Target: the chemoreceptor zinc-binding domain-containing protein from Bdellovibrio.

Target sequence: MKTNDIVLAHAKYKLSLRNFVENGSELQVPDEDLLFWLRDNKRSLSHLPAFQHLEKEHEAFCNYVSAVLTLVDAGQRSQARELIKSEMFVLLSEEIVSSIAVLERAAK

Starting minibinder sequence: MSALEVFEILMKNQPKIRDILSKLSPEQKQRVLQAIVIVIMYAAKHNDDDDDDEESRRARRKFLEAALDIHAILDEHLKQ

Modelled complex:
Amino acid sequence: MKTNDIVLAHAKYKLSLRNFVENGSELQVPDEDLLFWLRDNKRSLSHLPAFQHLEKEHEAFCNYVSAVLTLVDAGQRSQARELIKSEMFVLLSEEIVSSIAVLERAAK
Amino acid sequence: MSALEVFEILMKNQPKIRDILSKLSPEQKQRVLQAIVIVIMYAAKHNDDDDDDEESRRARRKFLEAALDIHAILDEHLKQ
Repeated sequence: MKTNDIVLAHAKYKLSLRNFVENGSELQVPDEDLLFWLRDNKRSLSHLPAFQHLEKEHEAFCNYVSAVLTLVDAGQRSQARELIKSEMFVLLSEEIVSSIAVLERAAK
Repeated sequence: MSALEVFEILMKNQPKIRDILSKLSPEQKQRVLQAIVIVIMYAAKHNDDDDDDEESRRARRKFLEAALDIHAILDEHLKQ
């Protein structure tokens, strides 16, 4: 999967999460494309600081999403909605996209 | 301070938090964002401080450490 594809998959996942929280629509598979990409590339890329940074950012993002899903499951949909609209969620996502770009340059 | 109170403080101060984060080094920004996520996870999963098993005590400790880290950074910027 190319880096453009994983950035697109990440964006699609965020839209799916928002629809789930706001409308109760079916939640697509979690941000697995980035997870699998990191796993598949760890052996060749884990020496790069940008890869290590991306791994930590992805972990933080997944934990944030876990908190959102826990709130929805507990009937706290208003708070879950606030979390996905927050500047903190935006920043976590921007850091992932930025790190993918840095990693792409470093891997060349 | 309870996890819900910290959660509400974070939500009510989002523009200030974003501004502070934009001034940090990439490493500091990552550390603060991870601490914020720990606070949010704890707030989402627990509202009962009466749990006394080892896992609950460890999670509470991590939450308190993360909250102190966030407070220290915010307090430093308020002095500027």

Every structure and change in binding described here is computed, not measured.

## Candidate 1

Q: If V37I were built, would it be expected to beat the starting design at binding?

A: Probably not; it would fall short. Binder Val37, in helix 2, nestles among target Ala60, Asn63, Tyr64 and Leu92. With isoleucine, no reliable complex is predicted, suggesting little room for an extra carbon.

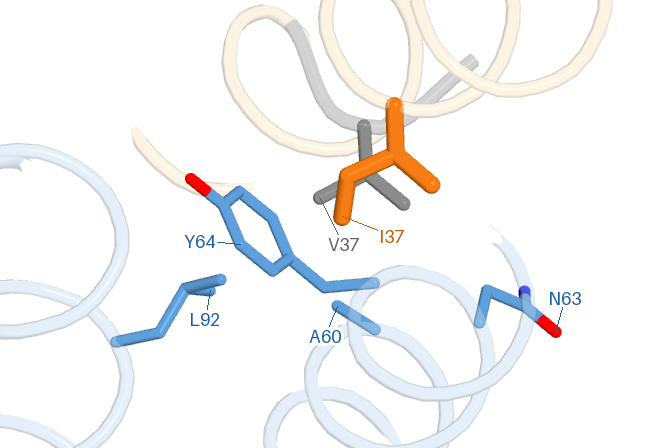
V37I beside target Ala60, Asn63, Tyr64 and Leu92, with the old side chain gray, the new one orange and target residues blue. Only one of the repeated predictions is pictured each time, with dashes for its possible hydrogen bonds; the text counts only contacts that most of the models share.

## Candidate 2

Q: What does Q30E+A44E do to binding?

A: It is predicted to impair it. In helix 2, Gln30 hydrogen-bonds to target His53 and touches Lys56, while Ala44 faces target Ala67, Thr70 and Leu71. The variant's placement is uncertain. A charge against that largely nonpolar patch may be costly, though neither mutation is tested alone.

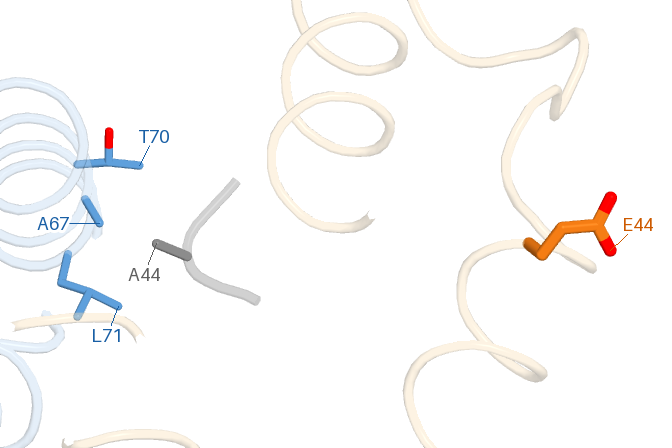
A44E, overlaid on the earlier pose, near target Ala67, Thr70 and Leu71.

## Candidate 3

Q: Is M11N+L33I+V37T+A44V worth pursuing?

A: No, it is predicted to bind worse. Met11, in helix 1, lies against target Glu82 and Ser86, and Leu33, in helix 2, against target Leu92. No dependable pose emerges. Three β-branched replacements might strain helix 2, but the blame cannot be assigned.

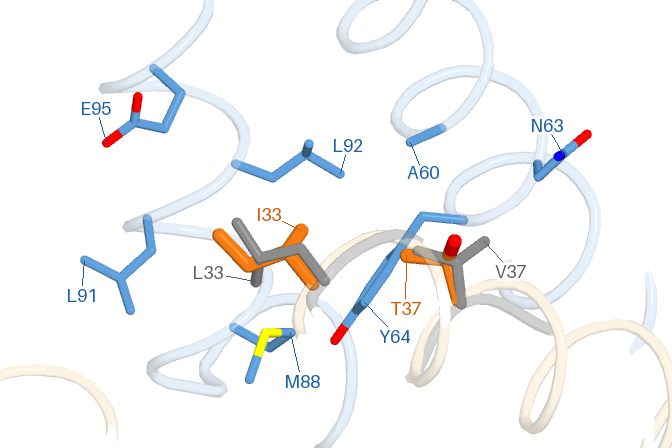
V37T and L33I with target Ala60, Asn63, Tyr64, Met88, Leu91, Leu92 and Glu95.

## Candidate 4

Q: Would P15Y outdo the starting design in predicted binding?

A: Most likely, yes. Pro15, in helix 1, makes no lasting target contact, whereas tyrosine rests against target Glu87. Binder Leu33 also gains target Leu91. The added surface may help, as may removing a proline, which cannot donate a helical hydrogen bond. This becomes the current lead.

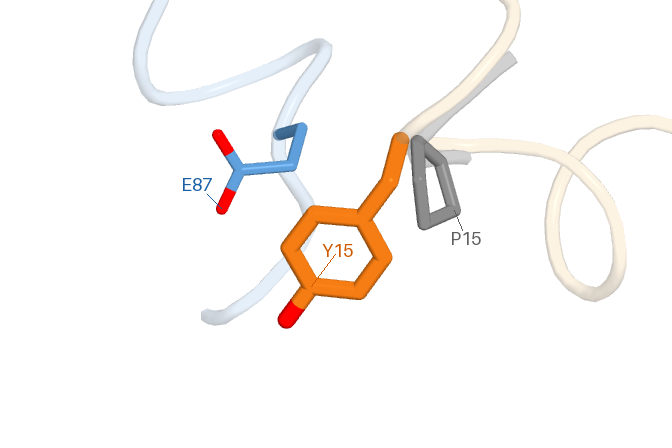
P15Y next to target Glu87.

## Candidate 5

Q: How does L33I+K45P affect binding?

A: It is predicted to impair it severely. Leu33 covers target Leu91 and Leu92, while Lys45 only grazes target Thr70. The variant cannot be placed reliably. Proline may disrupt helix 2, although the isoleucine could also contribute.

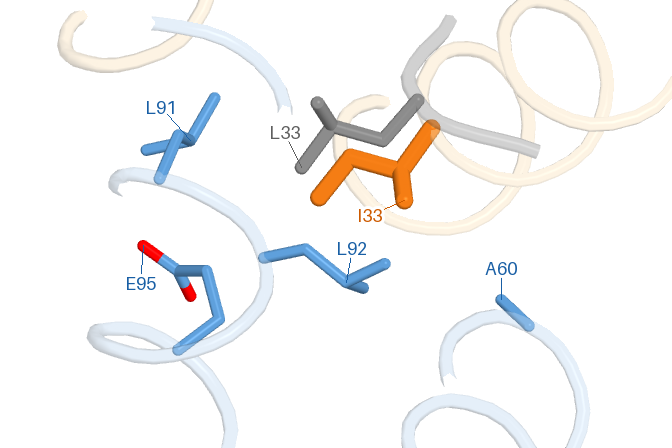
L33I among target Ala60, Leu91, Leu92 and Glu95.

## Candidate 6

Q: Is L10Y worth pursuing for binding?

A: No, weaker binding is expected. Leu10, in helix 1, meets target Met88, but tyrosine keeps no stable contact, and binder Leu21 loses target Leu91. The large, polar-tipped ring may fit poorly and shift the helix.

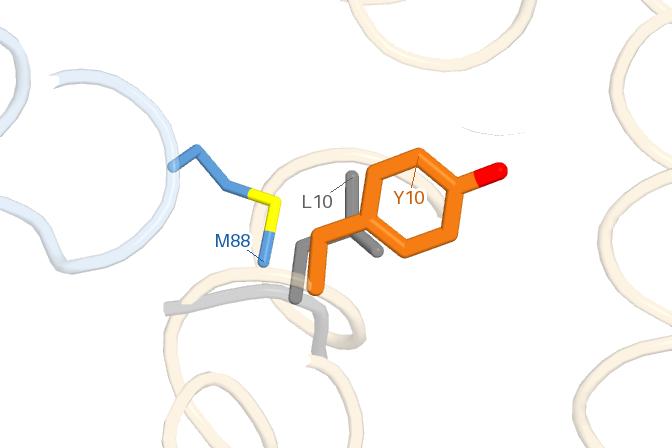
L10Y near target Met88.

## Candidate 7

Q: If built, would L33Q be expected to beat the current lead?

A: Probably not; they would be even. Glutamine only brushes target Leu91, Leu92 and Glu95, loosening leucine's nonpolar contacts, while binder Phe7 gains target Gln79. Position 33 apparently tolerates a polar side chain. The lead keeps leucine.

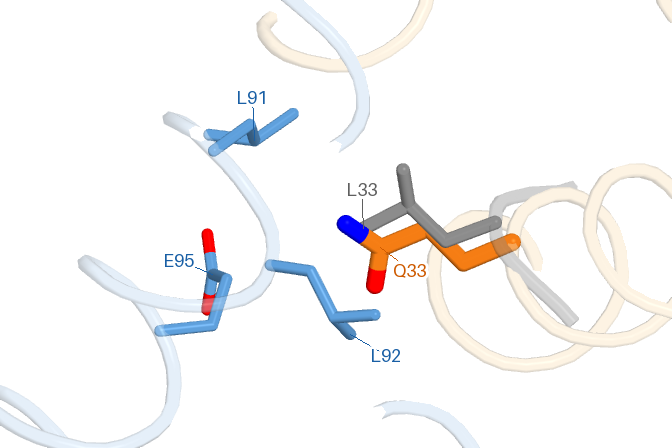
L33Q beside target Leu91, Leu92 and Glu95.

## Candidate 8

Q: What does Q14I do to binding?

A: It is predicted to weaken it greatly. Gln14, in helix 1, sits against target Ser86 and Glu87 and hydrogen-bonds to the Glu87 backbone. Isoleucine's side chain cannot make that bond, and no credible pose remains, so the amide probably serves as an anchor.

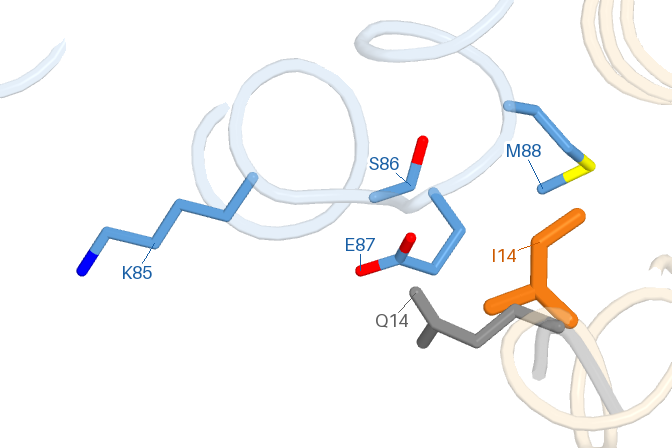
Q14I, overlaid on the earlier pose, near target Lys85, Ser86, Glu87 and Met88.

## Candidate 9

Q: Does L4F+L10I+M11V+I40L merit pursuing?

A: No, it is predicted to bind far worse. Leu4, in helix 1, skims target Gln79; Leu10 and Met11 line the same helix; and Ile40, in helix 2, fits against target Tyr64, Leu83 and Met88. The variant's pose is unresolved. All four remain hydrophobic, so shape seems to matter, though no culprit is isolated.

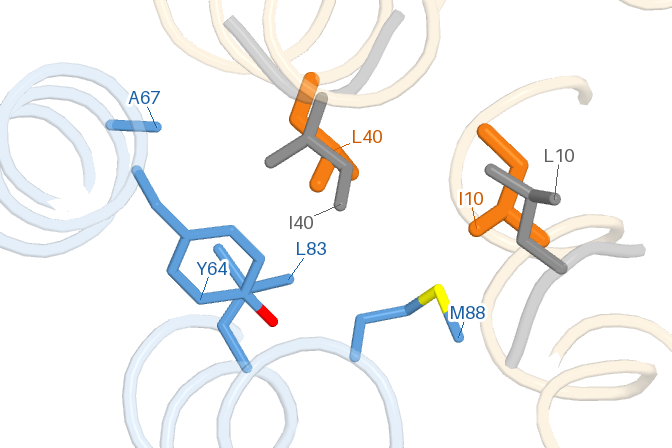
I40L and L10I with target Tyr64, Ala67, Leu83 and Met88.

## Candidate 10

Q: Would M11L+Q30R surpass the current lead in predicted binding?

A: Most likely, yes. Leu11 keeps target Glu82 but drops Ser86. Arg30 retains the hydrogen bond to target His53 and leans on it instead of Lys56. Binder Phe7 gains target Leu71, while binder Leu10 and Leu21 lose Met88 and Leu91, respectively. These mixed changes do not clearly explain the gain. Both mutations carry forward.

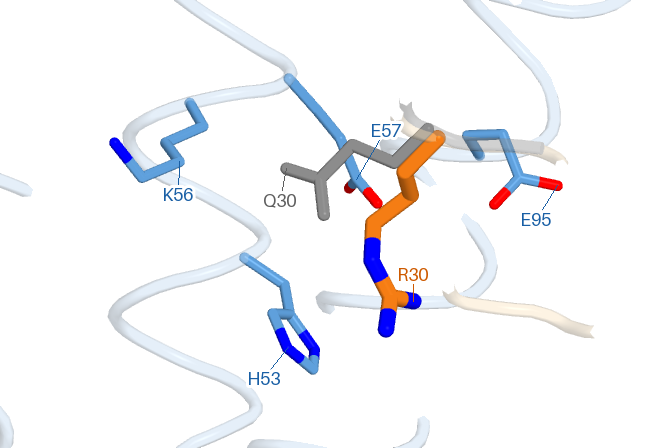
Q30R with target His53, Lys56, Glu57 and Glu95.

## Candidate 11

Q: What effect does L21V+K29R+Q34R+M41N have on binding?

A: It is predicted to enhance it. In helix 1, Val21 settles against target Leu91, which leucine only grazed. In helix 2, Arg29 preserves the salt bridge to target Glu95, Arg34 stays marginal near target Lys56, and Asn41 adds a hydrogen bond to the backbone of target Asn63.

Binder Leu33 also gains target Glu95, and binder Lys45 hydrogen-bonds to target Ser66. The new polar bonds plausibly help, but credit is shared, and all four mutations join the lead.

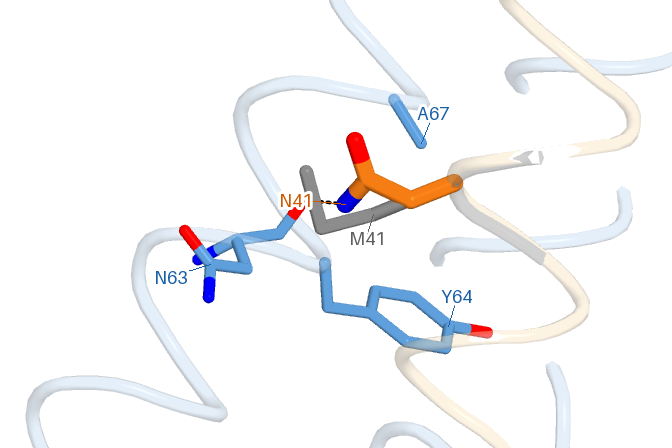
M41N beside target Asn63, Tyr64 and Ala67.

## Candidate 12

Q: Is S2T+S22R+N47P worth pursuing?

A: Yes, it is predicted to bind better. Ser22, in helix 1, has no regular partner, but the longer, positive arginine forms a salt bridge with target Glu94. Loop positions 2 and 47 stay off the interface.

Binder Leu10 and Ile40 regain target Met88, while binder Phe7 loses Leu71 and binder Asn41 loosens against Asn63. The salt bridge is a plausible, unisolated cause. All three mutations carry forward.

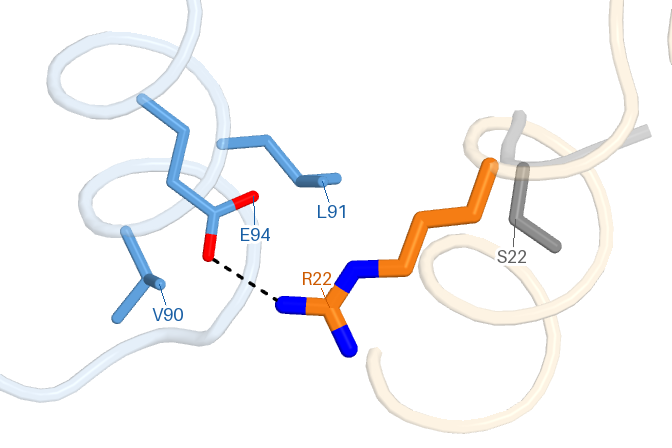
S22R near target Val90, Leu91 and Glu94.

## Candidate 13

Q: If L10F+R18L were built, would it be expected to beat the current lead?

A: Probably not; it would fall far short. Phe10 still meets target Met88. Arg18, in helix 1, touches target Leu91 and salt-bridges to Glu87; leucine loses both interactions and lies against Glu87 and Met88.

Binder Gln14, Val21 and Ile40 lose contacts, while binder Arg30 and Leu33 gain others. Either mutation could be unsettling the fit.

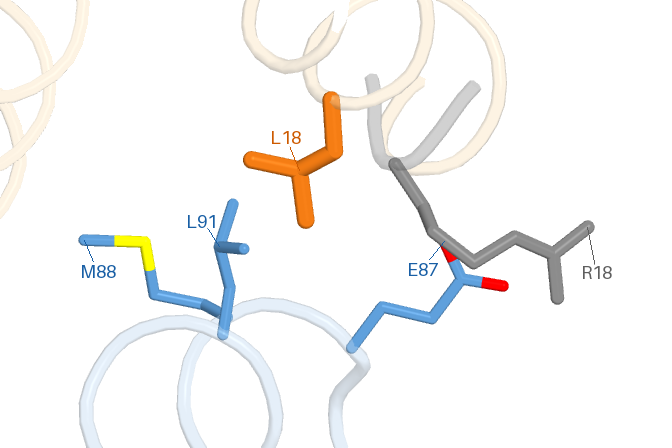
R18L with target Glu87, Met88 and Leu91.

## Candidate 14

Q: What does Y15W+R18A do to binding?

A: It leaves predicted binding about unchanged. Tryptophan rests on target Glu87 as tyrosine does. Ala18 still touches target Glu87 and Leu91, and binder Arg22 takes over the salt bridge to Glu87. Arg18 thus seems replaceable, so its lost charge alone may not explain candidate 13. The lead stays.

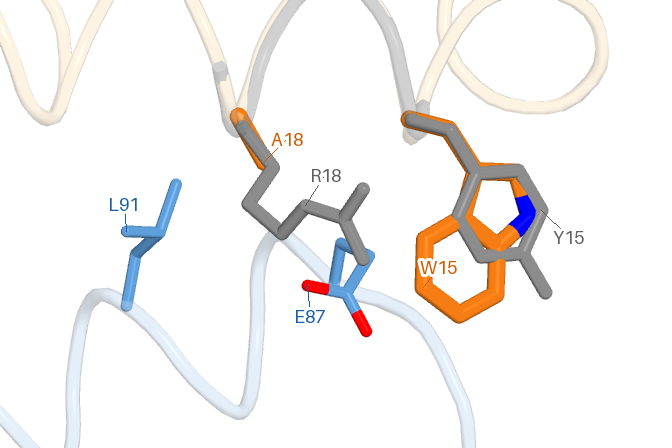
R18A and Y15W beside target Glu87 and Leu91.

## Candidate 15

Q: Is I9E+K23G+V37A worth taking further?

A: No, it is expected to bind worse. Helix 1 positions 9 and 23 have no consistent target contact before or after. Ala37 keeps only target Tyr64 of valine's partners, and the binder docks differently. Alanine may underfill the site, though glycine could also loosen helix 1.

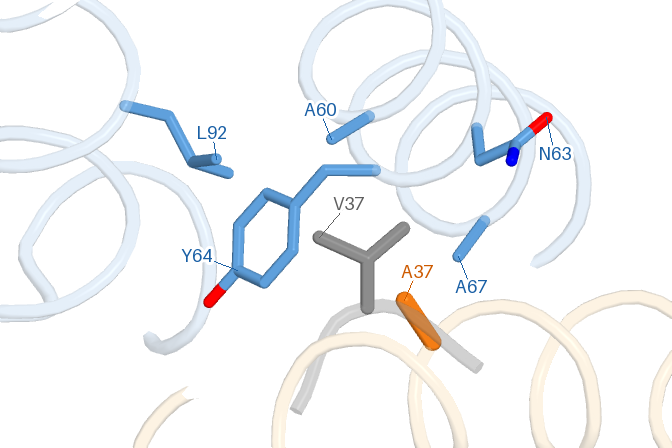
V37A among target Ala60, Asn63, Tyr64, Ala67 and Leu92.

## Candidate 16

Q: Would Y15R+R30W+V37A+A44L be predicted to outperform the current lead?

A: Probably not; it would trail far behind. Arg15 hardly reaches target Glu87, and Ala37 retains only target Ala60. Trp30 spreads across target His53, Lys56 and Glu57, while Leu44 keeps target Ala67 and Leu71. Thinner contact at positions 15 and 37 may contribute, but the four effects cannot be separated.

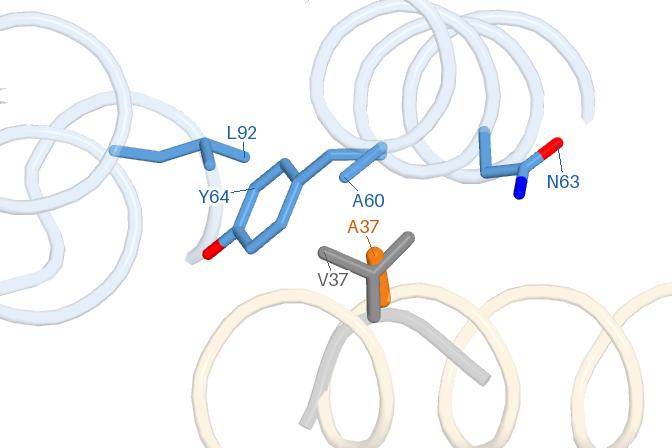
V37A with target Ala60, Asn63, Tyr64 and Leu92.

## Candidate 17

Q: How does L11Q+R29N affect binding?

A: It is predicted to impair it. Leu11 lies against target Glu82 and Met88; glutamine trades these for a hydrogen bond to Ser86, with which binder Gln14 loses contact. Asn29 reduces the salt bridge with target Glu95 to a neutral hydrogen bond. The new bonds apparently cannot make up for the lost packing and charge pairing.

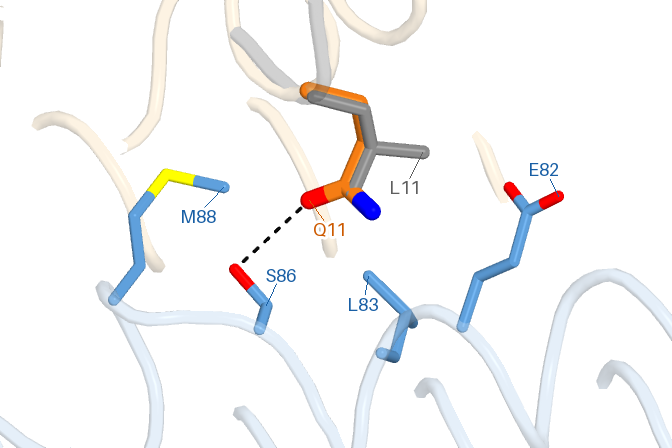
L11Q near target Glu82, Leu83, Ser86 and Met88.

## Candidate 18

Q: Is I36L+K45N worth pursuing for binding?

A: No, it is predicted to bind much worse. In helix 2, Ile36 presses against target Met88, while Lys45 hydrogen-bonds to target Ser66 and touches Thr70. No trustworthy complex is found. Leucine's different branching, asparagine's shorter reach, or both could be responsible.

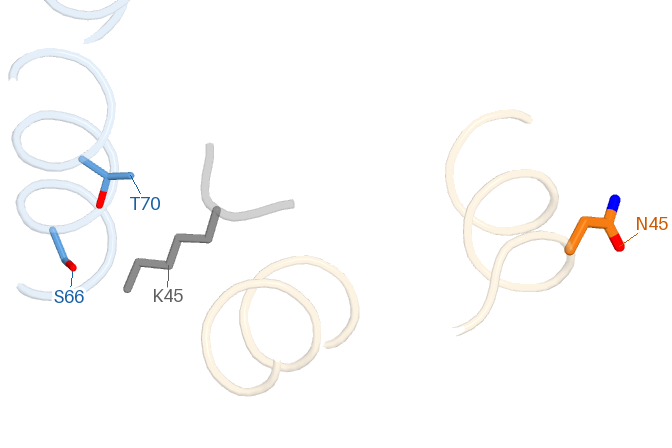
K45N, overlaid on the earlier pose, near target Ser66 and Thr70.

## Candidate 19

Q: If built, would A72E be expected to beat the current lead?

A: Probably not; they would be about level. Position 72, in helix 3, has no lasting target contact with either side chain, which fits the lack of effect. The lead keeps alanine.

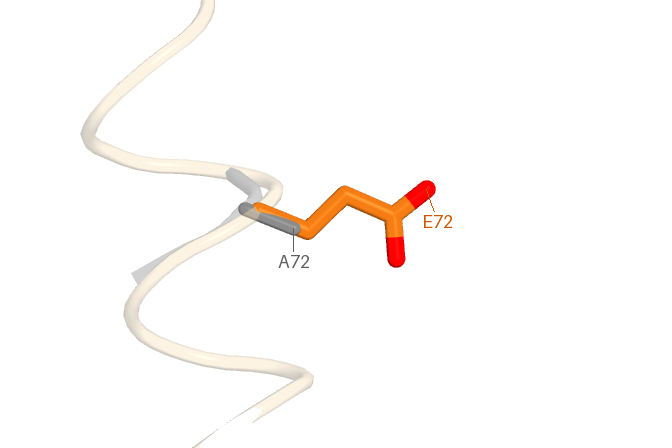
A72E, with no target residue close enough to be drawn.

## The overall best

Candidate 12 is the best design, with a confidently modelled interface and far better predicted binding than the start. It carries S2T+M11L+P15Y+L21V+S22R+K29R+Q30R+Q34R+M41N+N47P.

Final sequence: MTALEVFEILLKNQYKIRDIVRKLSPEQRRRVLRAIVIVINYAAKHPDDDDDDEESRRARRKFLEAALDIHAILDEHLKQ

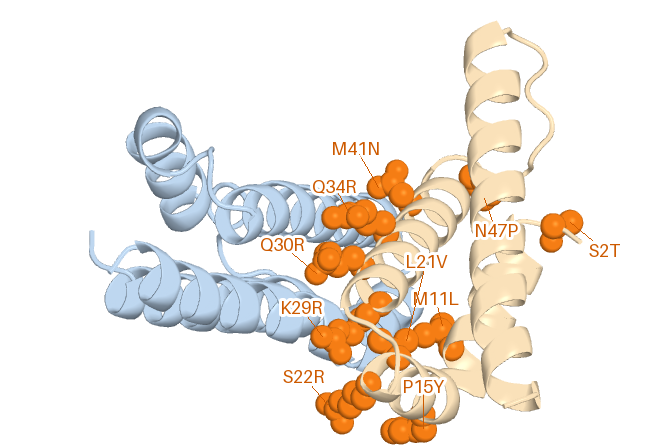
The final complex, with the target pale blue, the binder pale orange and side chains that differ from the start as orange spheres.

## What this target wants

The predictions favor a closely fitted nonpolar center. Binder Leu10, Leu11, Ile36 and Ile40 surround target Met88, with Phe7 against target Leu83 and Val21 and Leu33 against target Leu91. Valine suits position 37, beside target Tyr64 and Leu92, and a small alanine suits position 44, facing target Ala67 and Leu71.

Around that center, they favor amides at binder positions 14 and 41, bonding to the backbone of target Glu87 and Asn63, and an aromatic ring at 15. Positive side chains at 18, 22 and 29 pair with target Glu87, Glu94 and Glu95, while binder Arg30 and Lys45 reach target His53 and Ser66. Positions 18 and 33 allow some latitude.

The clearest things to avoid are isoleucine at 14 or 37 and tyrosine at 10, each unfavorable alone. With less certainty, since these come in combinations, the predictions also disfavor shrinking Val37, enlarging Ala44, making position 11 polar, swapping Ile36 or Ile40 for leucine, and replacing Lys45 with proline or asparagine.